Tuning a nanobody against a bacterial DUF971 protein

The target is a bacterial protein containing a DUF971 domain, and the sequence used here may cover only one domain of it. The binding site lies mainly along beta strands and neighboring loops, where hydrophobic and charged side chains mix.

Target: MPTRPVDLKKADEQTLQIDWEDGETSFYPLAFLRRRCPCASCEEARHAKTASNPFRVLQPHEIITDQVTVVRAEVVGRYALHFDWSDGHHEGIYTFDFLRELAQEEVCRKLKEEREQTKG

Starting nanobody: EVQLLESGGGLVQAGDSLRLSCAASGRTEFLNAMGWFRQAPGKEREFVAAIRLRDGSTYYADSVKGRFTISRDNAKNTVYLQMNSLKPEDTAIYYCAAHNLLRDDSLSDEEEYNYWGQGTQVTVSS

The two are predicted to dock like this:
């Protein structure tokens, strides 16, 4: 059984904190989460940027600012979170496993370390 | 955390209307729903109404359907209970409650609500 979240917090205006039932805590920059949205449109946009044309002009919906926040959250099927984003995007389903994988990425690990230093 | 503050209770006559308000503060973007429960003297607390915050859908106990309307303020984290055609049997302490998105999606089950207000008295005299 995958580990479930037991609490969601905004650690600050641009950081989501997830407390997990196994006692772990994860921190995510909101813009990072938004940029890693797993929906098909976002995945295709990421693939297009890296695969074939570095001079491609980005469409307006592909531009994600550092100011993006979560407006609403919802649990899906007891295995994932769904977010409504401040830029109007609402198509991605973030499984709990995916969120735990993202927590191991460098930006999230550094953020957790910074917050532990600030507390202590 | 989430704090809930009720207002609007009071003494009214049968047939009158009354509007309750509940203001939520704190981490409200992670709530599934907000709602109202009531407890009359000598009785168990019972579900009255709830509104799901994502889509605005509403749920009512059979005893209040057609007389009570739950609504929300889009700009503020406030829900309202408009109580029309009040009857003496509506006399109770009315509690605002908030349902966490991480709980079971049963909106009428009080055990699924994580946050509770202190209650506001509504008294309907004949």
């Amino acid at each position: 059984m995958p580990t479930r979240p037991v609490d969601l917090k905004k650690a600050d205006e641009q950081t989501l904190q997830i407390d997990w039932e196994d006692g772990e805590t994860s921190f995510y920059p909101l813009a990072f989460l938004r940029r890693r949205c797993p929906c098909a449109s976002c995945e295709e946009a990421r693939h297009a940027k890296t695969a074939s044309n570095p001079f491609r002009v980005l469409q307006p919906h592909e531009i994600i600012t550092d100011q993006v926040t979560v407006v609403r959250a919802e649990v899906v099927g007891r295995y994932a979170l769904h977010f409504d984003w401040s830029d109007g995007h609402h198509e991605g389903i973030y499984t709990f496993d995916f969120l735990r994988e993202l927590a191991q990425e460098e930006v999230c690990r550094k953020l957790k370390e910074e917050r532990e230093q600030t507390k202590g | 955390e989430v704090q809930l503050l009720e207002s609007g209770g009071g003494l009214v006559q049968a047939g009158d209307s009354l509007r309750l308000s509940c203001a939520a503060s704190g981490r409200t973007e992670f709530l599934n729903a907000m709602g109202w429960f009531r407890q009359a003297p000598g009785k168990e607390r019972e579900f009255v109404a709830a509104i799901r915050l994502r889509d605005g859908s509403t749920y009512y106990a059979d005893s209040v359907k057609g007389r009570f309307t739950i609504s929300r303020d889009n700009a503020k984290n406030t829900v309202y209970l408009q109580m029309n055609s009040l009857k003496p049997e509506d006399t109770a302490i009315y509690y605002c409650a908030a349902h966490n998105l991480l709980r079971d999606d049963s909106l009428s089950d009080e055990e699924e609500y994580n946050y509770w207000g202190q209650g506001t008295q509504v008294t309907v005299s004949s």

Both chains are numbered sequentially, without an antibody numbering scheme. All structures and binding outcomes here are computed, and none has been measured.

The starting nanobody grips with two loops. In CDR1, Arg27 and Glu29 form salt bridges with target Asp7 and Lys10, while Phe30 rests against target Leu8, Lys9, Leu16 and Ala73. In CDR3, Leu101 lies against target Leu8 and Ala73 to Val75, and Leu102 against target Pro5 to Asp7. Each round changes the reference, meaning the best nanobody so far.

The first round tries Leu31Val + Arg54Ser + Leu101Asp + Leu102Phe, and the modelled interaction gets weaker. No reliable pose emerges, so the starting design remains the reference. Putting a charged aspartate where Leu101 meets target Leu8 and Val75 is a plausible cause, but the changes are not tested separately.

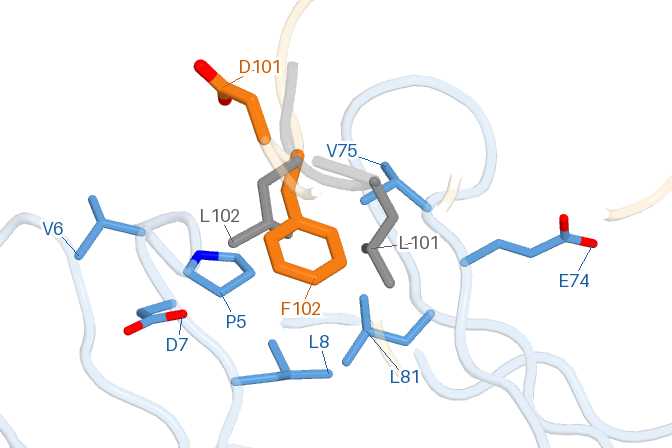
Leu101Asp and Leu102Phe near target Pro5 to Leu8 and Val75, with old side chains gray, new ones orange and target residues blue. These views use one predicted model apiece and draw its polar contacts as dashes; some don't hold up in repeat predictions, and the text doesn't count them.

Arg103Tyr, in CDR3, is expected to enhance affinity and becomes the reference. The arginine has no stable partner, whereas tyrosine lies against target Arg4, Val75 and Phe96 and hydrogen-bonds to the backbone of Pro5. An uncharged ring probably suits these greasy surfaces and avoids repelling Arg4. The pose also shifts, and among other adjustments binder Arg27 gains a salt bridge with target Glu13.

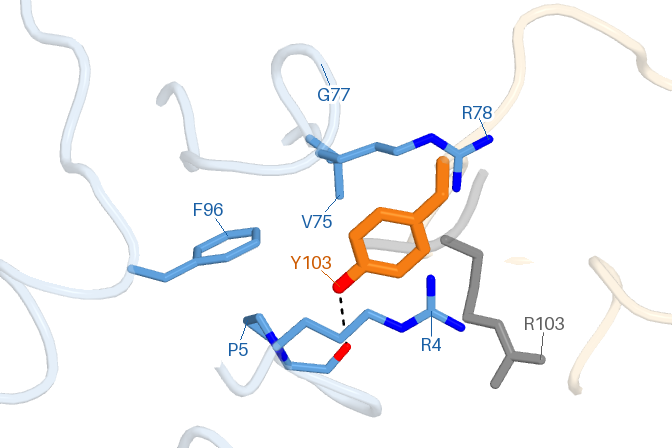
Arg103Tyr near target Arg4, Pro5, Val75 and Phe96, with the old binder laid onto the new pose.

With Phe30Trp, predicted binding stays about the same, and the reference is unchanged. The larger ring keeps most of the packing and adds a hydrogen bond to the backbone of target Val70. Losing contact with target Ala73, along with binder Arg27's bridge to Glu13, may offset that gain.

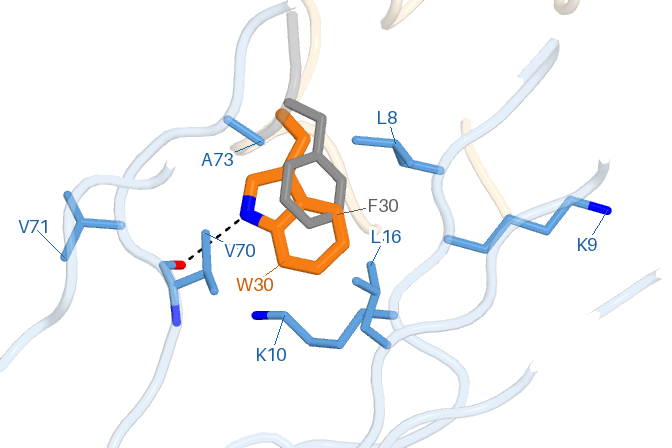
Phe30Trp among target Leu8, Lys9, Lys10, Leu16, Val70 and Ala73.

Glu29Gln + Asn32Met + Tyr103Trp is strongly disfavored by the calculation and is dropped. The changes remove the charge that pairs with target Lys10, an amide that bonds to the backbone of target Ala73, and the tyrosine beside target Pro5. Without a dependable pose, it is unclear which matters most.

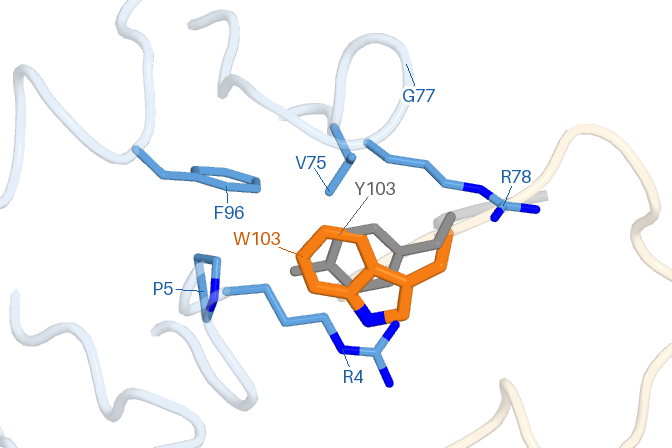
Tyr103Trp near target Arg4, Pro5, Val75 and Phe96.

Leu101Trp is expected to reduce affinity, so leucine stays. In the reference it nestles against target Pro5 to Leu8 and Val75, while the tryptophan variant cannot be placed with confidence. The space may be too tight for a rigid double ring.

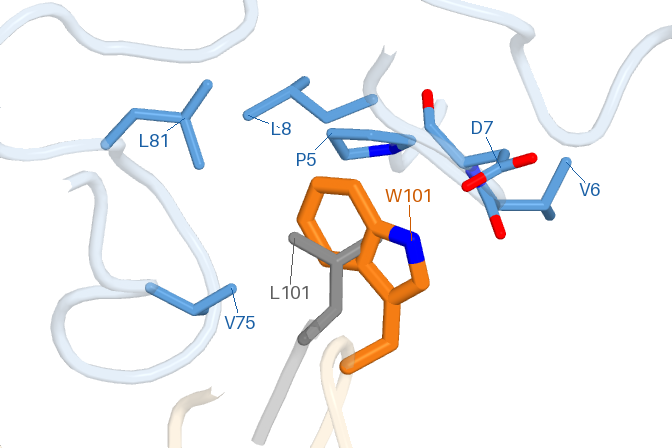
Leu101Trp beside target Pro5 to Leu8 and Val75.

Leu53Asp, in CDR2, makes little difference to the modelled interaction and is not kept. Leucine only grazes target Arg72, and aspartate finds no lasting partner despite its complementary charge. Binder Arg27 also loses its bridge to target Glu13.

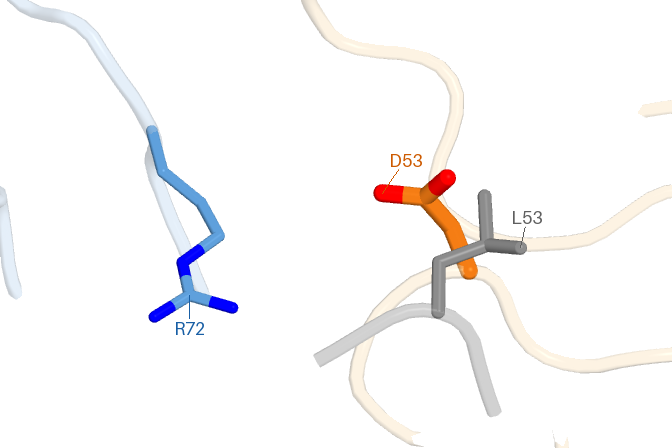
Leu53Asp near target Arg72.

The calculation is similarly indifferent to Arg54Gly, and the reference stands. The arginine forms salt bridges with target Glu74 and Asp84 but sits close to the positive Arg72, which glycine merely brushes. Giving up attraction and repulsion together may leave the balance even.

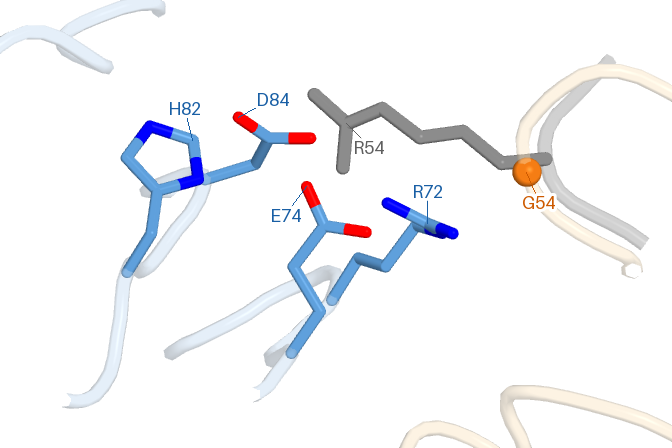
Arg54Gly near target Arg72, Glu74 and Asp84.

Leu101Met leaves predicted affinity roughly level and is not adopted. Methionine still reaches target Pro5, Leu8 and Val75, though no longer Val6 or Asp7. Elsewhere, binder Glu29 gains a backbone hydrogen bond with target Ala73, and binder Tyr115 loses its bond to target Asp7. A flexible hydrophobic chain of similar size seems an adequate substitute.

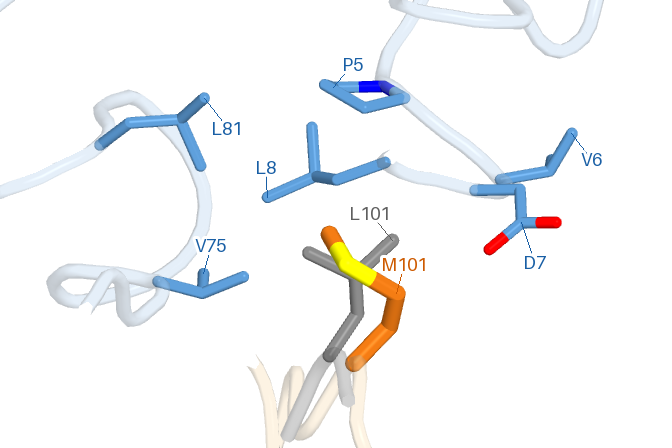
Leu101Met beside target Pro5, Leu8 and Val75.

With Phe30Trp + Arg52Lys + Asn100Arg, the modelled interaction gets stronger, and all three enter the reference. Asn100 hydrogen-bonds to target Asp7; arginine turns this into a salt bridge and also packs against Leu8 and bonds to its backbone. Trp30 again reaches the backbone of target Val70, and position 52 makes no consistent contact either way. Since Phe30Trp alone is neutral, Arg100 is a likely contributor, though it is not isolated.

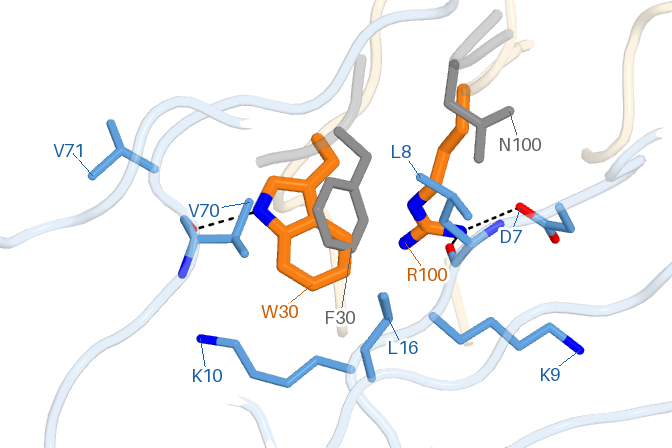
Phe30Trp and Asn100Arg near target Asp7, Leu8, Leu16 and Val70.

His99Leu is favored by the calculation and is carried forward. Neither side chain holds a contact with the target, so the interface does not explain the result. An effect on the shape of CDR3 is one possibility.

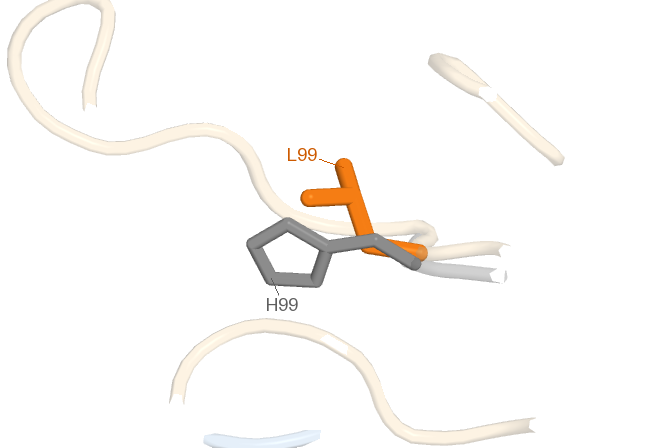
His99Leu, with no target residue close enough to draw.

Arg27His + Arg54Phe + Arg100Lys + Tyr115Phe is expected to enhance affinity, giving a new reference. His27 trades a hydrogen bond to the backbone of target Lys10 for packing on Lys9, and binder Glu29 picks up both interactions. Phe54 rests on target Arg72 without the former repulsion or the bridge to Glu74. Lys100 preserves the bridge to target Asp7 and the bond to Leu8, while Phe115 lacks the hydroxyl that bonded to Asp7. Binder Glu112 also loses a bridge to target Arg4. Shedding positive charge near a basic surface may help, but no single change can be credited.

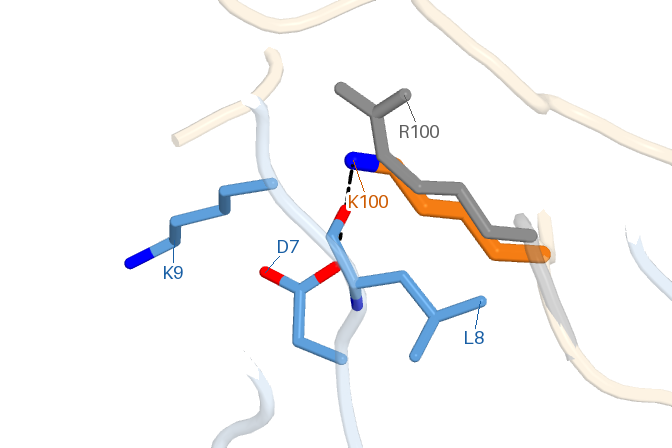
Arg100Lys beside target Asp7, Leu8 and Lys9.

After Leu101Val, the modelled interaction gets much weaker, and the change is rejected. Valine still touches target Val6 and Val75 but loses Pro5 and Leu8. Given that methionine is tolerated and tryptophan is not, this spot appears to need reach without excess bulk.

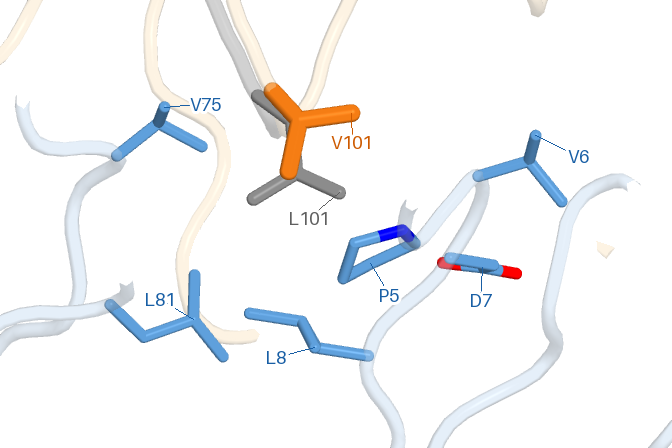
Leu101Val beside target Pro5, Val6, Leu8 and Val75.

Asp55Ser has no appreciable effect on predicted binding and is left out. This CDR2 position has no regular target partner with either side chain.

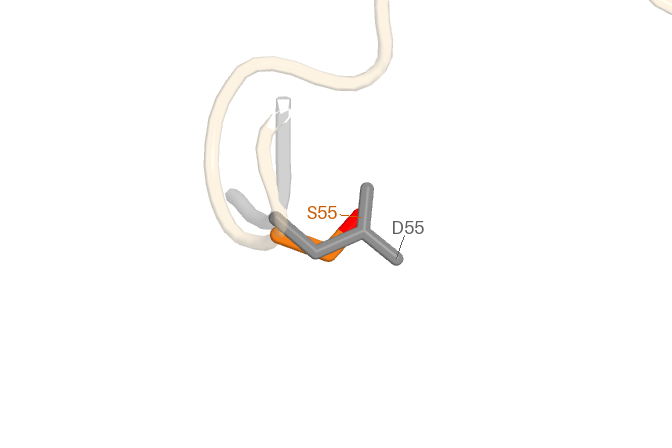
Asp55Ser, with no target residue within drawing range.

Phe54Val comes out about even in the calculation, so phenylalanine remains. Both side chains lean on target Arg72, suggesting that a ring is unnecessary here, in keeping with the earlier tolerance of glycine.

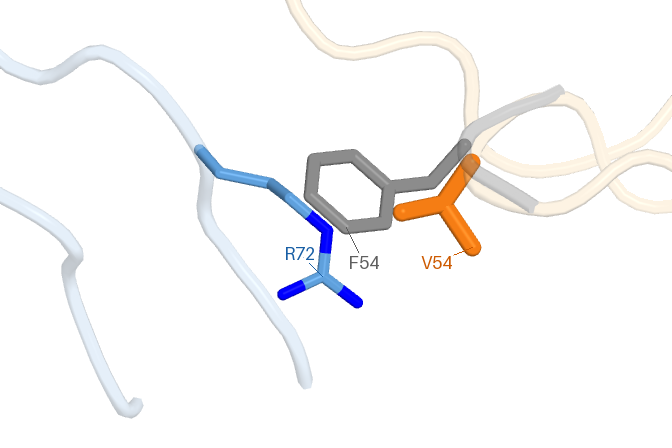
Phe54Val next to target Arg72.

Trp30Phe + Asn32Asp + Tyr103Arg + Asp109Glu is expected to reduce affinity sharply and is discarded. Arg103 gives up target Val75, Phe96 and the bond to Pro5, and brings positive charge close to target Arg4 and Arg78. Phe30 loses the bond to target Val70 but regains Ala73, position 32 remains marginal, and position 109 stays unengaged. Reversing the earlier Arg103Tyr gain is the likeliest cause, though the others may contribute.

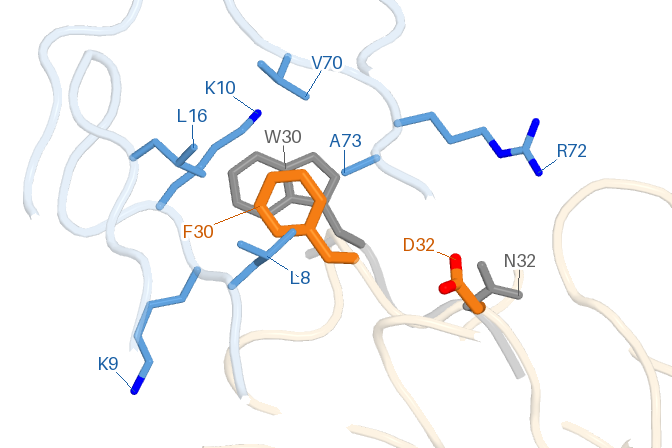
Trp30Phe and Asn32Asp near target Leu8, Leu16, Val70 and Ala73.

The best design overall carries Arg27His + Phe30Trp + Arg52Lys + Arg54Phe + His99Leu + Asn100Lys + Arg103Tyr + Tyr115Phe. Its predicted binding is far stronger than that of the start, with moderate confidence in the modelled interface.

Final nanobody: EVQLLESGGGLVQAGDSLRLSCAASGHTEWLNAMGWFRQAPGKEREFVAAIKLFDGSTYYADSVKGRFTISRDNAKNTVYLQMNSLKPEDTAIYYCAALKLLYDDSLSDEEEYNFWGQGTQVTVSS

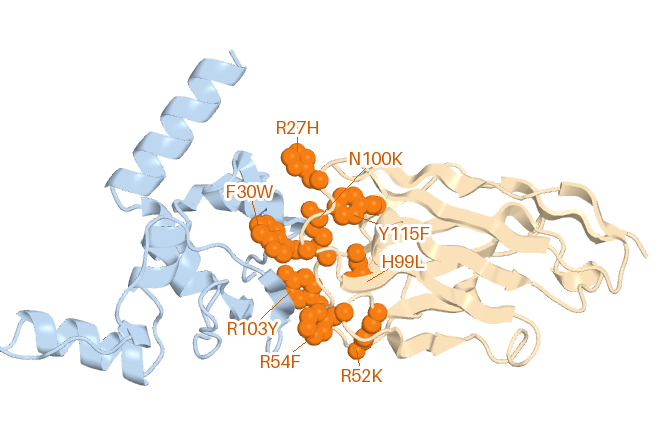
The final complex, with the target pale blue, the binder pale orange and side chains that differ from the start as orange spheres.

Against this target, the predictions favor hydrophobic anchors with backbone hydrogen bonds and matched charges around them. The clearest preferences are in the binder's CDR3: tyrosine at 103, covering target Val75 and Phe96 and bonding to Pro5, and leucine or methionine at 101, reaching target Pro5, Leu8 and Val75. At 100, the favored designs carry lysine or arginine opposite target Asp7. In CDR1, either phenylalanine or tryptophan at 30 fills the patch around target Leu8, Leu16 and Val70.

Binder His27 and Glu29 border target Lys9 and Lys10, and binder Asp104 pairs with target Arg78, though none of these is tested alone. Leucine at 99 is favored for reasons the contacts do not show, while positions 53 to 55 appear tolerant. The calculations argue against a short or very bulky side chain at 101, probably against a charged one too, and against arginine at 103 beside the target's Arg4 and Arg78.